# Mutating a minibinder against a 14 kDa phosphohistidine phosphatase

The target is the 14 kDa phosphohistidine phosphatase from Plectus sambesii.

Target sequence: MDSVENVDIDGSGKFKYILIKVTDKTGKDSKFIVRGYGRCEFHDKIMEEVTSALGDKYTLDCVGGGKIVHHPDKKQMAVFGESQGFGQADHAKSIEILKKRYPDYSFSQEEAKE

Starting binder: DPEVEDVVRDVESASRFLERMIRRYERALRAGDVDAEVARNQIRRMKRQLRINRAYIRRKAAEAAA

Computed backbone of the complex, before any changes:
Amino acid sequence: MDSVENVDIDGSGKFKYILIKVTDKTGKDSKFIVRGYGRCEFHDKIMEEVTSALGDKYTLDCVGGGKIVHHPDKKQMAVFGESQGFGQADHAKSIEILKKRYPDYSFSQEEAKE
Amino acid sequence: DPEVEDVVRDVESASRFLERMIRRYERALRAGDVDAEVARNQIRRMKRQLRINRAYIRRKAAEAAA
Repeated sequence: MDSVENVDIDGSGKFKYILIKVTDKTGKDSKFIVRGYGRCEFHDKIMEEVTSALGDKYTLDCVGGGKIVHHPDKKQMAVFGESQGFGQADHAKSIEILKKRYPDYSFSQEEAKE
Repeated sequence: DPEVEDVVRDVESASRFLERMIRRYERALRAGDVDAEVARNQIRRMKRQLRINRAYIRRKAAEAAA
């Protein structure tokens, strides 16, 4: 399980993201991971990439999605919205995970101002 | 509305993905290749989401026809 990255997202921009529960084949060890890429037009395309990389070794459960706006210049990240196709991710949990990777960032669950 | 169309396309794509994954995990469950409780719970969640998705698509199609 330790070889599975907790976070893999684009370095900047606005893109779709998913929260995934990764469980080993015994069912005894699991964690949540965050994935999101601007190259993926749809949330399931993100899940396809993750499944291709990890699906032989782990059970992968997309527990929801949304969008991220990653402002590396300002060390700010917005984590919000939903995937209609997979449901809304628990953004507080996603932010908890992201904070470990980006400890000096400020996070919000709201899209940027108009 | 381009934004609604984009969401509908996303839901259609997710639904096809969910159908494939349900079949994959059903096969794995029968073969004993995964933890049975984990697989059964995940199959149940995917089937529920697929029902939600199909209802969403039907609703949006009805709105577009009106």

All structures and binding outcomes here are computer predictions, not measurements.

## Round 1: A39L+R45K

With A39L+R45K, the binder ranks better than the start and becomes the working design. Both mutations sit in helix 2. K45 keeps the salt bridge that arginine made with the target's D61 and also rests against that residue, while L39 just reaches the target's T59, where alanine had no steady contact. Lysine may fit the acidic site more snugly, but either mutation could be responsible.

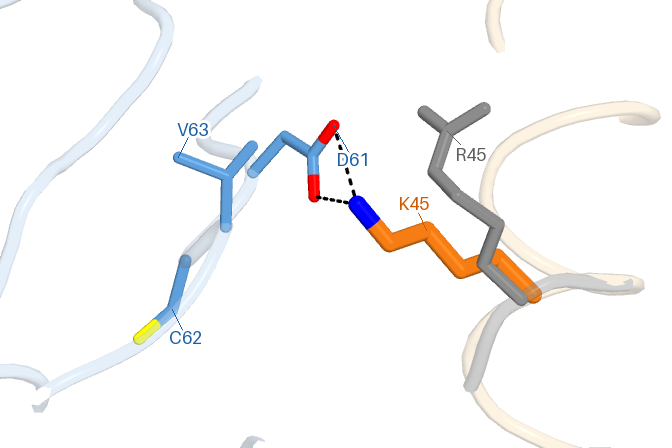
R45K near the target's D61, C62 and V63, with the old side chain gray, the new one orange and target residues blue. Each close-up shows one of several predicted models, with close polar atoms joined by dashes; some don't hold up in repeat predictions, and the text doesn't count them.

## Round 2: S13F+M21D

Predicted binding is sharply reduced by S13F+M21D, both in helix 1. Phenylalanine lies against the target's F42 and D44 but cannot make serine's hydrogen bond to D44. The short, charged D21 gives up most of methionine's contact with the target's T51, and the binder's R24 loses its salt bridge to target D56.

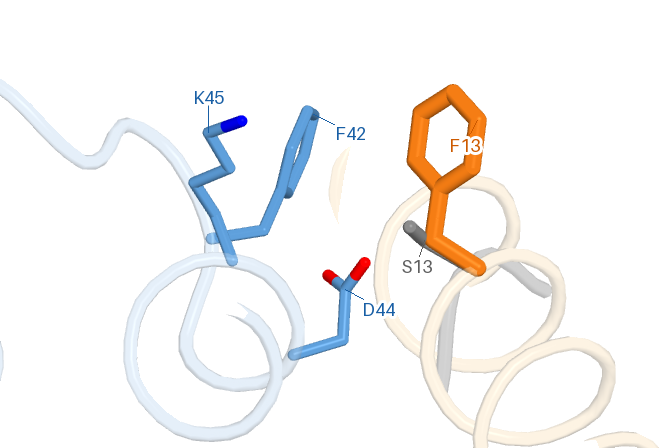
S13F beside the target's F42, D44 and K45.

## Round 3: D6M+R20K

D6M+R20K leaves predicted binding essentially unchanged, so the working design stays. Binder position 6 only grazes the target's F42 with either side chain. K20 takes over arginine's salt bridge to the target's E48, a conservative swap of one positive charge for another.

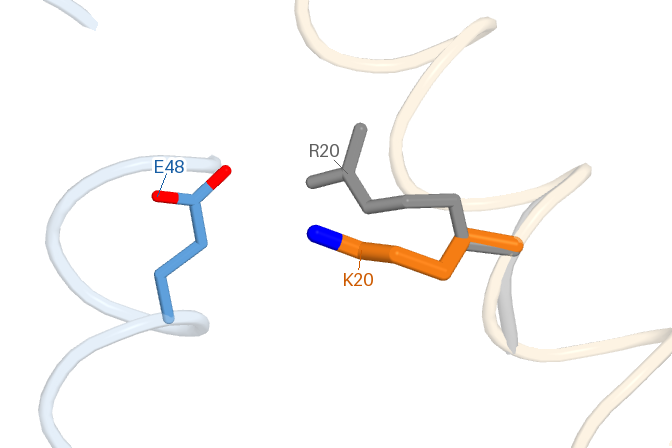
R20K and the target's E48.

## Round 4: V11W+D33S

The V11W+D33S variant ranks far worse. It cannot be placed reliably on the target, so its contacts are unknown. In the working design, V11 sits against the target's Q84, while the loop residue D33 hardly meets target K25. Tryptophan may be too bulky for valine's space, though that is an inference.

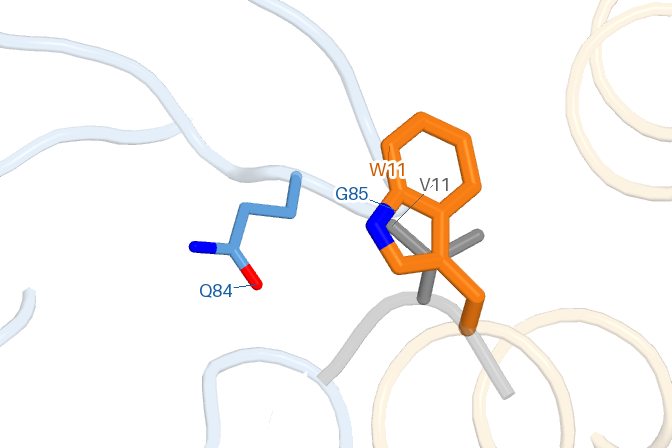
V11W next to the target's Q84 and G85.

## Round 5: D6S+R9D

D6S+R9D makes no real difference to the ranking and is not kept. S6 stays at the fringe of the target's F42. D9 still leans on F42, but the charge reversal removes the salt bridge to target E41, which suggests that this bridge is dispensable here.

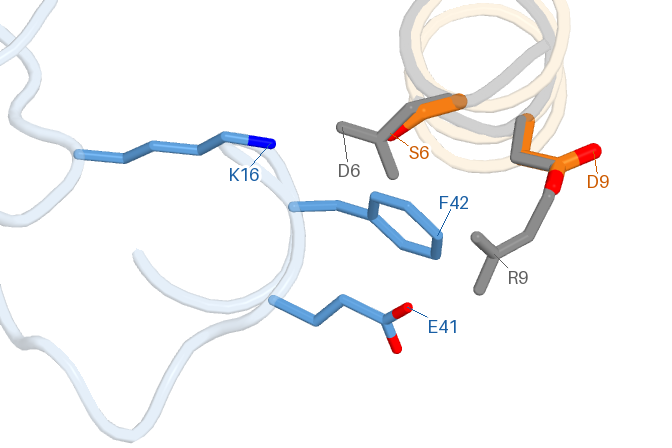
R9D and D6S with the target's K16, E41 and F42.

## Round 6: V34G+I57L

Predicted binding holds level with V34G+I57L, and neither mutation is adopted. Glycine in the binder's loop sheds most of valine's contact with the target's K25. The binder's D33 gains a salt bridge to that lysine, possibly compensating. Position 57, in helix 2, has no lasting target contact either way.

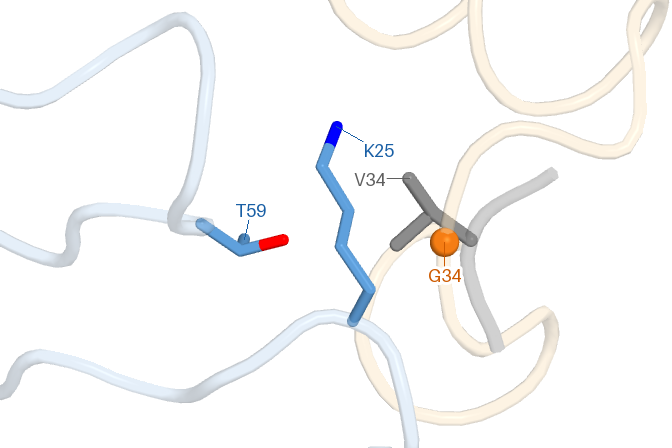
V34G near the target's K25 and T59.

## Round 7: V11L+R20K

V11L+R20K is predicted to destabilize the complex. L11 still contacts the target's Q84, and K20 still pairs with its E48. However, the binder's D10 loses its bonds to target K16 and H43 and sits close to the like-charged D44. Since R20K was tolerated in round 3, the larger leucine is the likelier cause, perhaps by nudging helix 1.

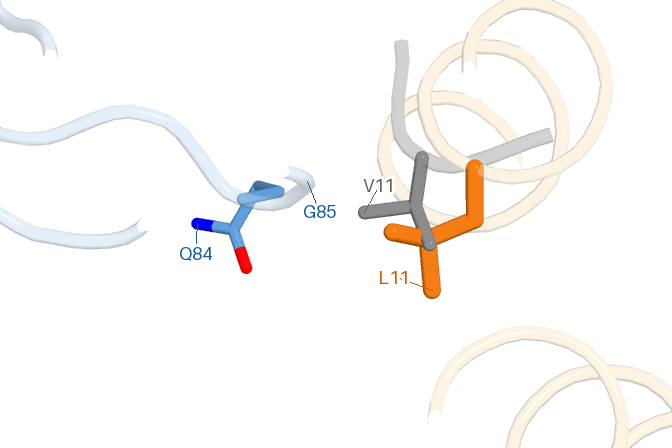
V11L beside the target's Q84 and G85.

## Round 8: R9F+Y56V

The binder ranks worse with R9F+Y56V. F9 keeps contact with the target's F42 but has no charge to pair with E41. In helix 2, valine falls short of the target's Q84, which tyrosine reached. Losing the E41 bridge was harmless in round 5, so I suspect the aromatic ring at 9 or the missing tyrosine.

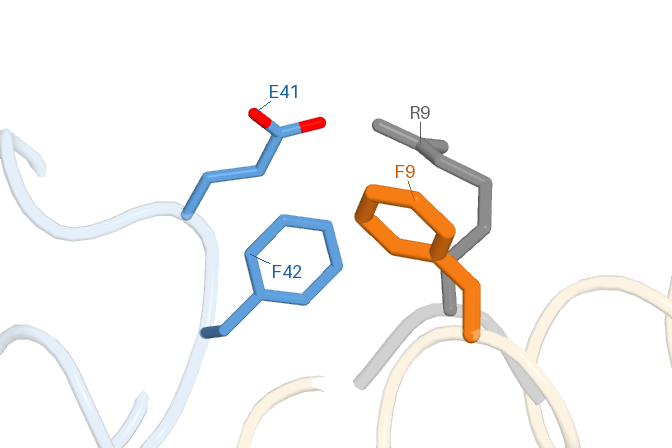
R9F with the target's E41 and F42.

## Round 9: S13N+N53R

A large drop in predicted binding follows S13N+N53R. N13 touches the target's D44 but loses serine's hydrogen bond to it and the contact with F42. R53 keeps a hydrogen bond to the backbone of target G85, without asparagine's close packing. The binder's D10 also lets go of target K16 and H43, so the larger side chains may be disturbing this whole patch.

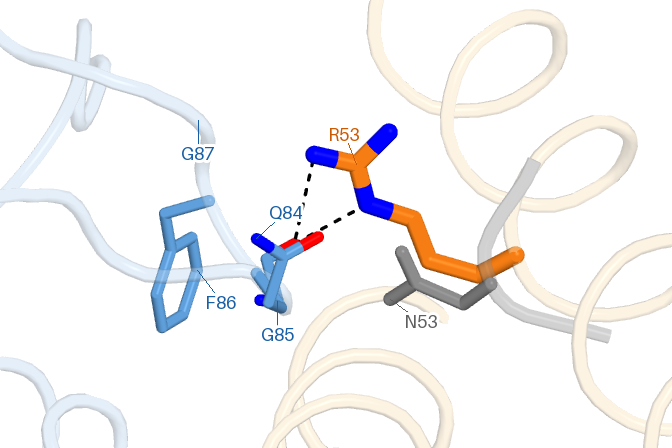
N53R along the target's Q84, G85, F86 and G87.

## Round 10: D10E+A14Q

D10E+A14Q is predicted to stabilize the complex, and both helix 1 mutations join the working design. Q14 reaches across the target's D44, G85 and F86 and hydrogen-bonds to the G85 backbone, which alanine's methyl group cannot do. E10 keeps the F42 contact and a hydrogen bond to H43 on the target, but drops the K16 salt bridge.

Elsewhere, the binder's K45 gains a hydrogen bond to the backbone of target C62, while its F17 and L18 come away from target F86. The new polar bonds may outweigh the lost contacts.

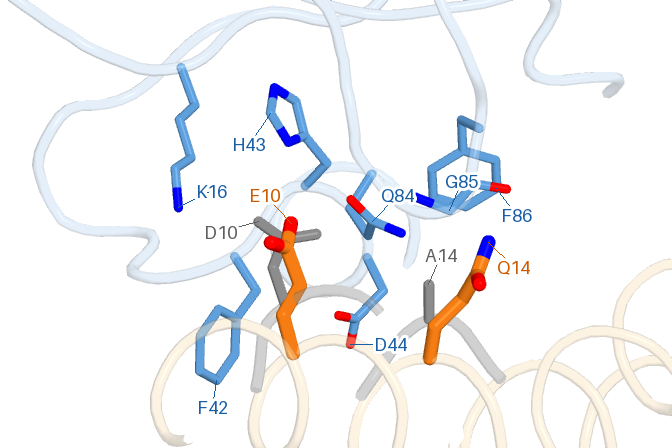
D10E and A14Q among the target's K16, F42, H43, D44, Q84, G85 and F86.

## Round 11: V7A+D35S

The ranking barely moves with V7A+D35S, so the pair is left out. A7 still reaches the target's Q84. S35 loses contact with target T26 and G27 but preserves the backbone-to-backbone hydrogen bond with K25, which needs no particular side chain.

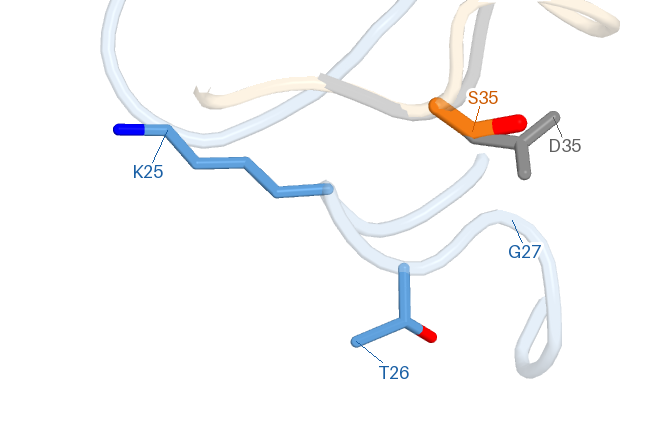
D35S by the target's K25, T26 and G27.

## Round 12: V7A+E10D

With V7A+E10D, predicted binding is reduced. A7 again touches the target's Q84. D10 recovers the salt bridge to target K16, but its negative charge lies close to target D44. Because V7A was tolerated in round 11, the reversion is the likelier culprit, and glutamate's extra length may help it avoid that repulsion.

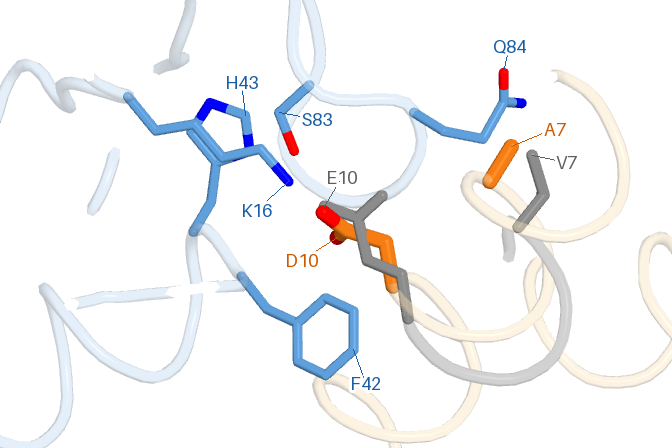
E10D and V7A with the target's K16, F42, H43, S83 and Q84.

## Round 13: R9M+K45R

R9M+K45R ranks far below the working design. M9 loses the target's E41 and only brushes F42. R45 keeps the salt bridge to target D61 but lacks lysine's hydrogen bond to the C62 backbone. That fits a preference for lysine, as in round 1, although the weaker F42 contact could also matter.

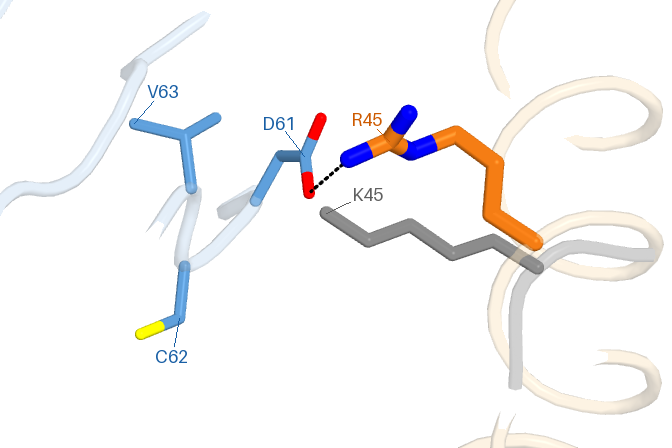
K45R near the target's D61, C62 and V63.

## Round 14: R9M+E10I

R9M+E10I is predicted to destabilize the complex severely, and no dependable binding arrangement emerges. Neither hydrophobic side chain could reproduce the binder's polar links, from R9 to target E41 and from E10 to target H43. M9 also featured in the previous large drop, so isoleucine cannot take all the blame.

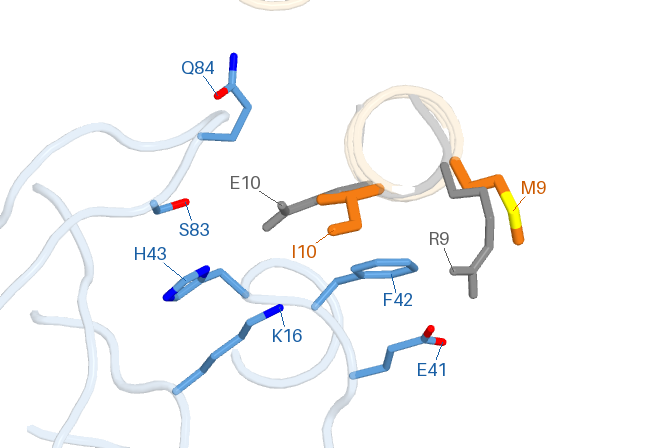
E10I and R9M, laid onto the earlier design's pose, with the target's K16, E41, F42, H43, S83 and Q84.

## Round 15: S13G+Y25L

Predicted binding falls steeply with S13G+Y25L, and the binder's position on the target becomes uncertain. The pair removes two hydroxyl groups: serine's, which bonded to target D44, and tyrosine's, which presumably made the bond to the target's L60 backbone. Glycine also tends to weaken helices.

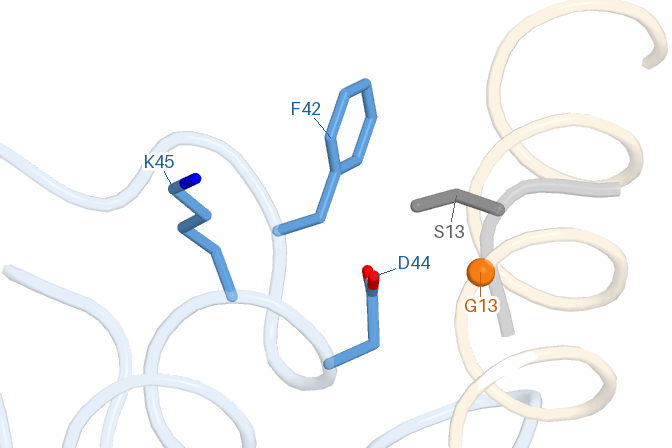
S13G beside the target's F42, D44 and K45.

## Round 16: R20M+Q42I

R20M+Q42I ranks about level with the working design and does not replace it. M20 gives up the salt bridge to the target's E48. In helix 2, I42 trades a hydrogen bond to target D61 for packing against T59 and D61. Either those polar bonds matter little, or the added packing offsets them.

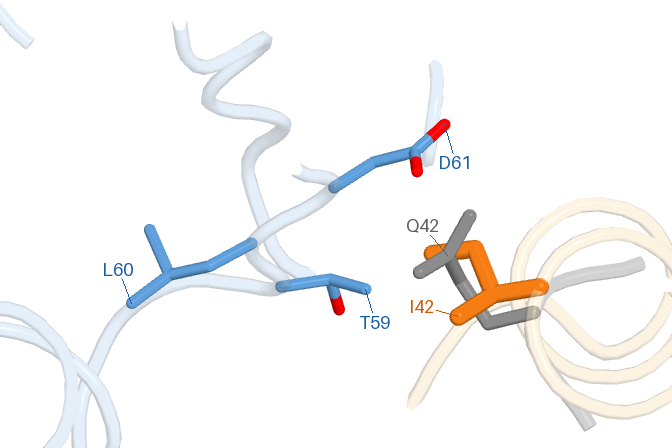
Q42I against the target's T59, L60 and D61.

## Round 17: E10M+F17Y

The ranking is much worse for E10M+F17Y, which finds no well-defined placement. Methionine lacks the carboxylate that suits the target's H43. Tyrosine adds a hydroxyl where the binder's F17 nestles among target D44, M47 and E48, and there may be no room for it. The two effects cannot be separated.

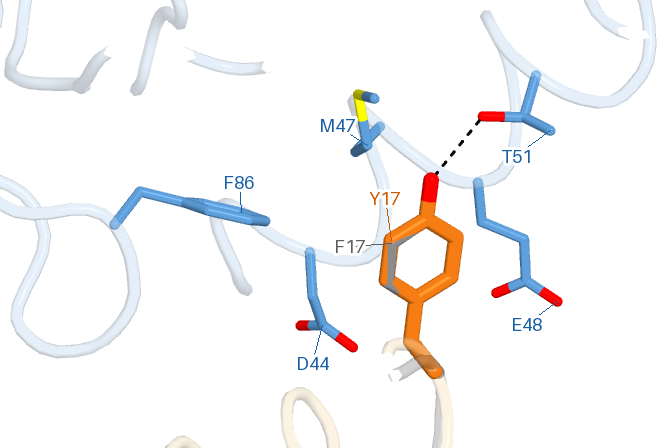
F17Y among the target's D44, M47, E48, T51 and F86.

## Round 18: Y25R+L39I

Y25R+L39I greatly reduces predicted binding. Arginine keeps neither tyrosine's contact with the target's T59 nor its hydrogen bond to the L60 backbone, and I39 loses leucine's light touch on T59. The binder's loop also loses its hold on target K25, suggesting that Y25 helps seat this end of the binder.

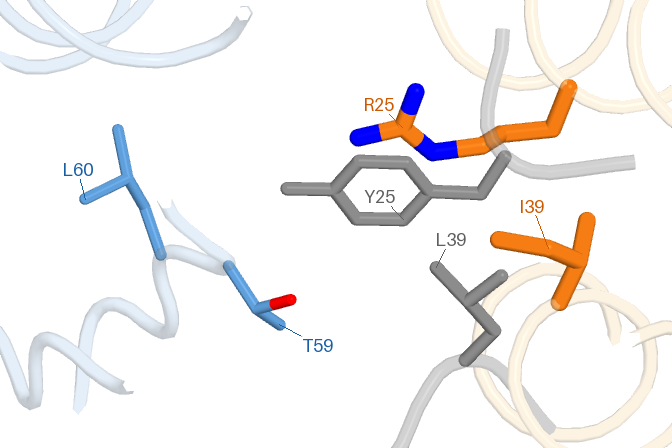
Y25R and L39I near the target's T59 and L60.

## Round 19: K45S+Q49H

K45S+Q49H ranks far worse. Short, uncharged serine loses both the salt bridge to the target's D61 and the hydrogen bond to its C62 backbone. Binder position 49 only skims target G85 before and after, so losing lysine is the more plausible explanation.

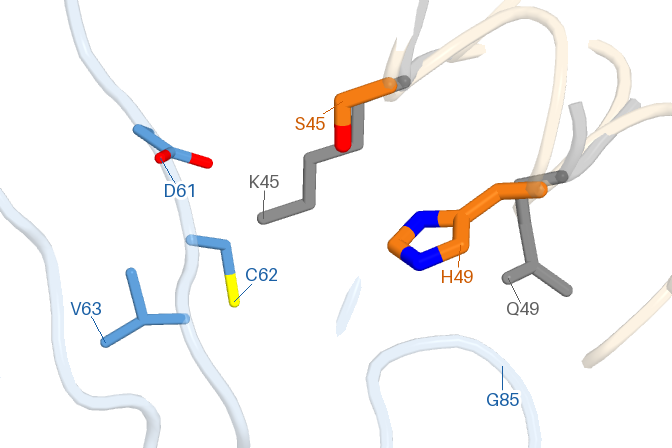
K45S and Q49H with the target's D61, C62, V63 and G85.

## What the predictions favor for this target

The best design overall comes from round 10. It carries D10E+A14Q+A39L+R45K and ranks better than the start.

Final binder: DPEVEDVVREVESQSRFLERMIRRYERALRAGDVDAEVLRNQIRKMKRQLRINRAYIRRKAAEAAA

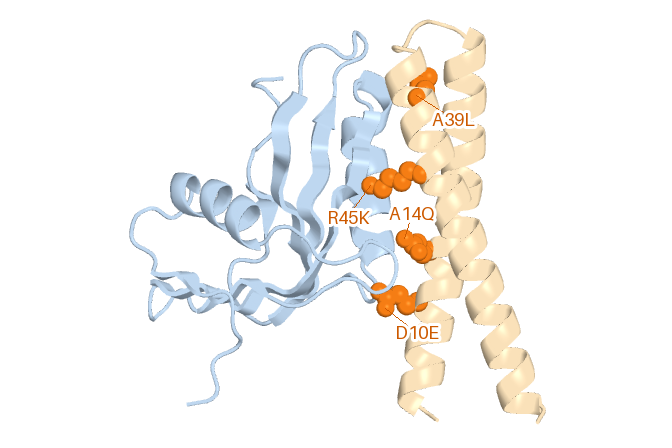
The final complex, with the target pale blue, the binder pale orange and the side chains that differ from the start as orange spheres.

Because mutations came in pairs, these preferences are inferences. On helix 1, the predictions favor glutamate at 10 for the target's H43, serine at 13 for its D44, and glutamine at 14 for its G85 backbone. Binder F17 and M21 supply hydrophobic contact along the target's helix. Against the target's strand from T59 to C62, the favored anchors are tyrosine at 25, offering a ring and a hydroxyl, and lysine at 45, offering a positive charge and a backbone hydrogen bond.

Binder positions 6, 7, 20, 34, 35, 42 and 57 tolerate the substitutions tried, and the salt bridges to target E41 and E48 look optional. The changes to avoid are those seen only in lower-ranking variants: larger side chains at 11, hydrophobic ones at 9 or 10, and replacements for the binder's S13, Y25 or K45.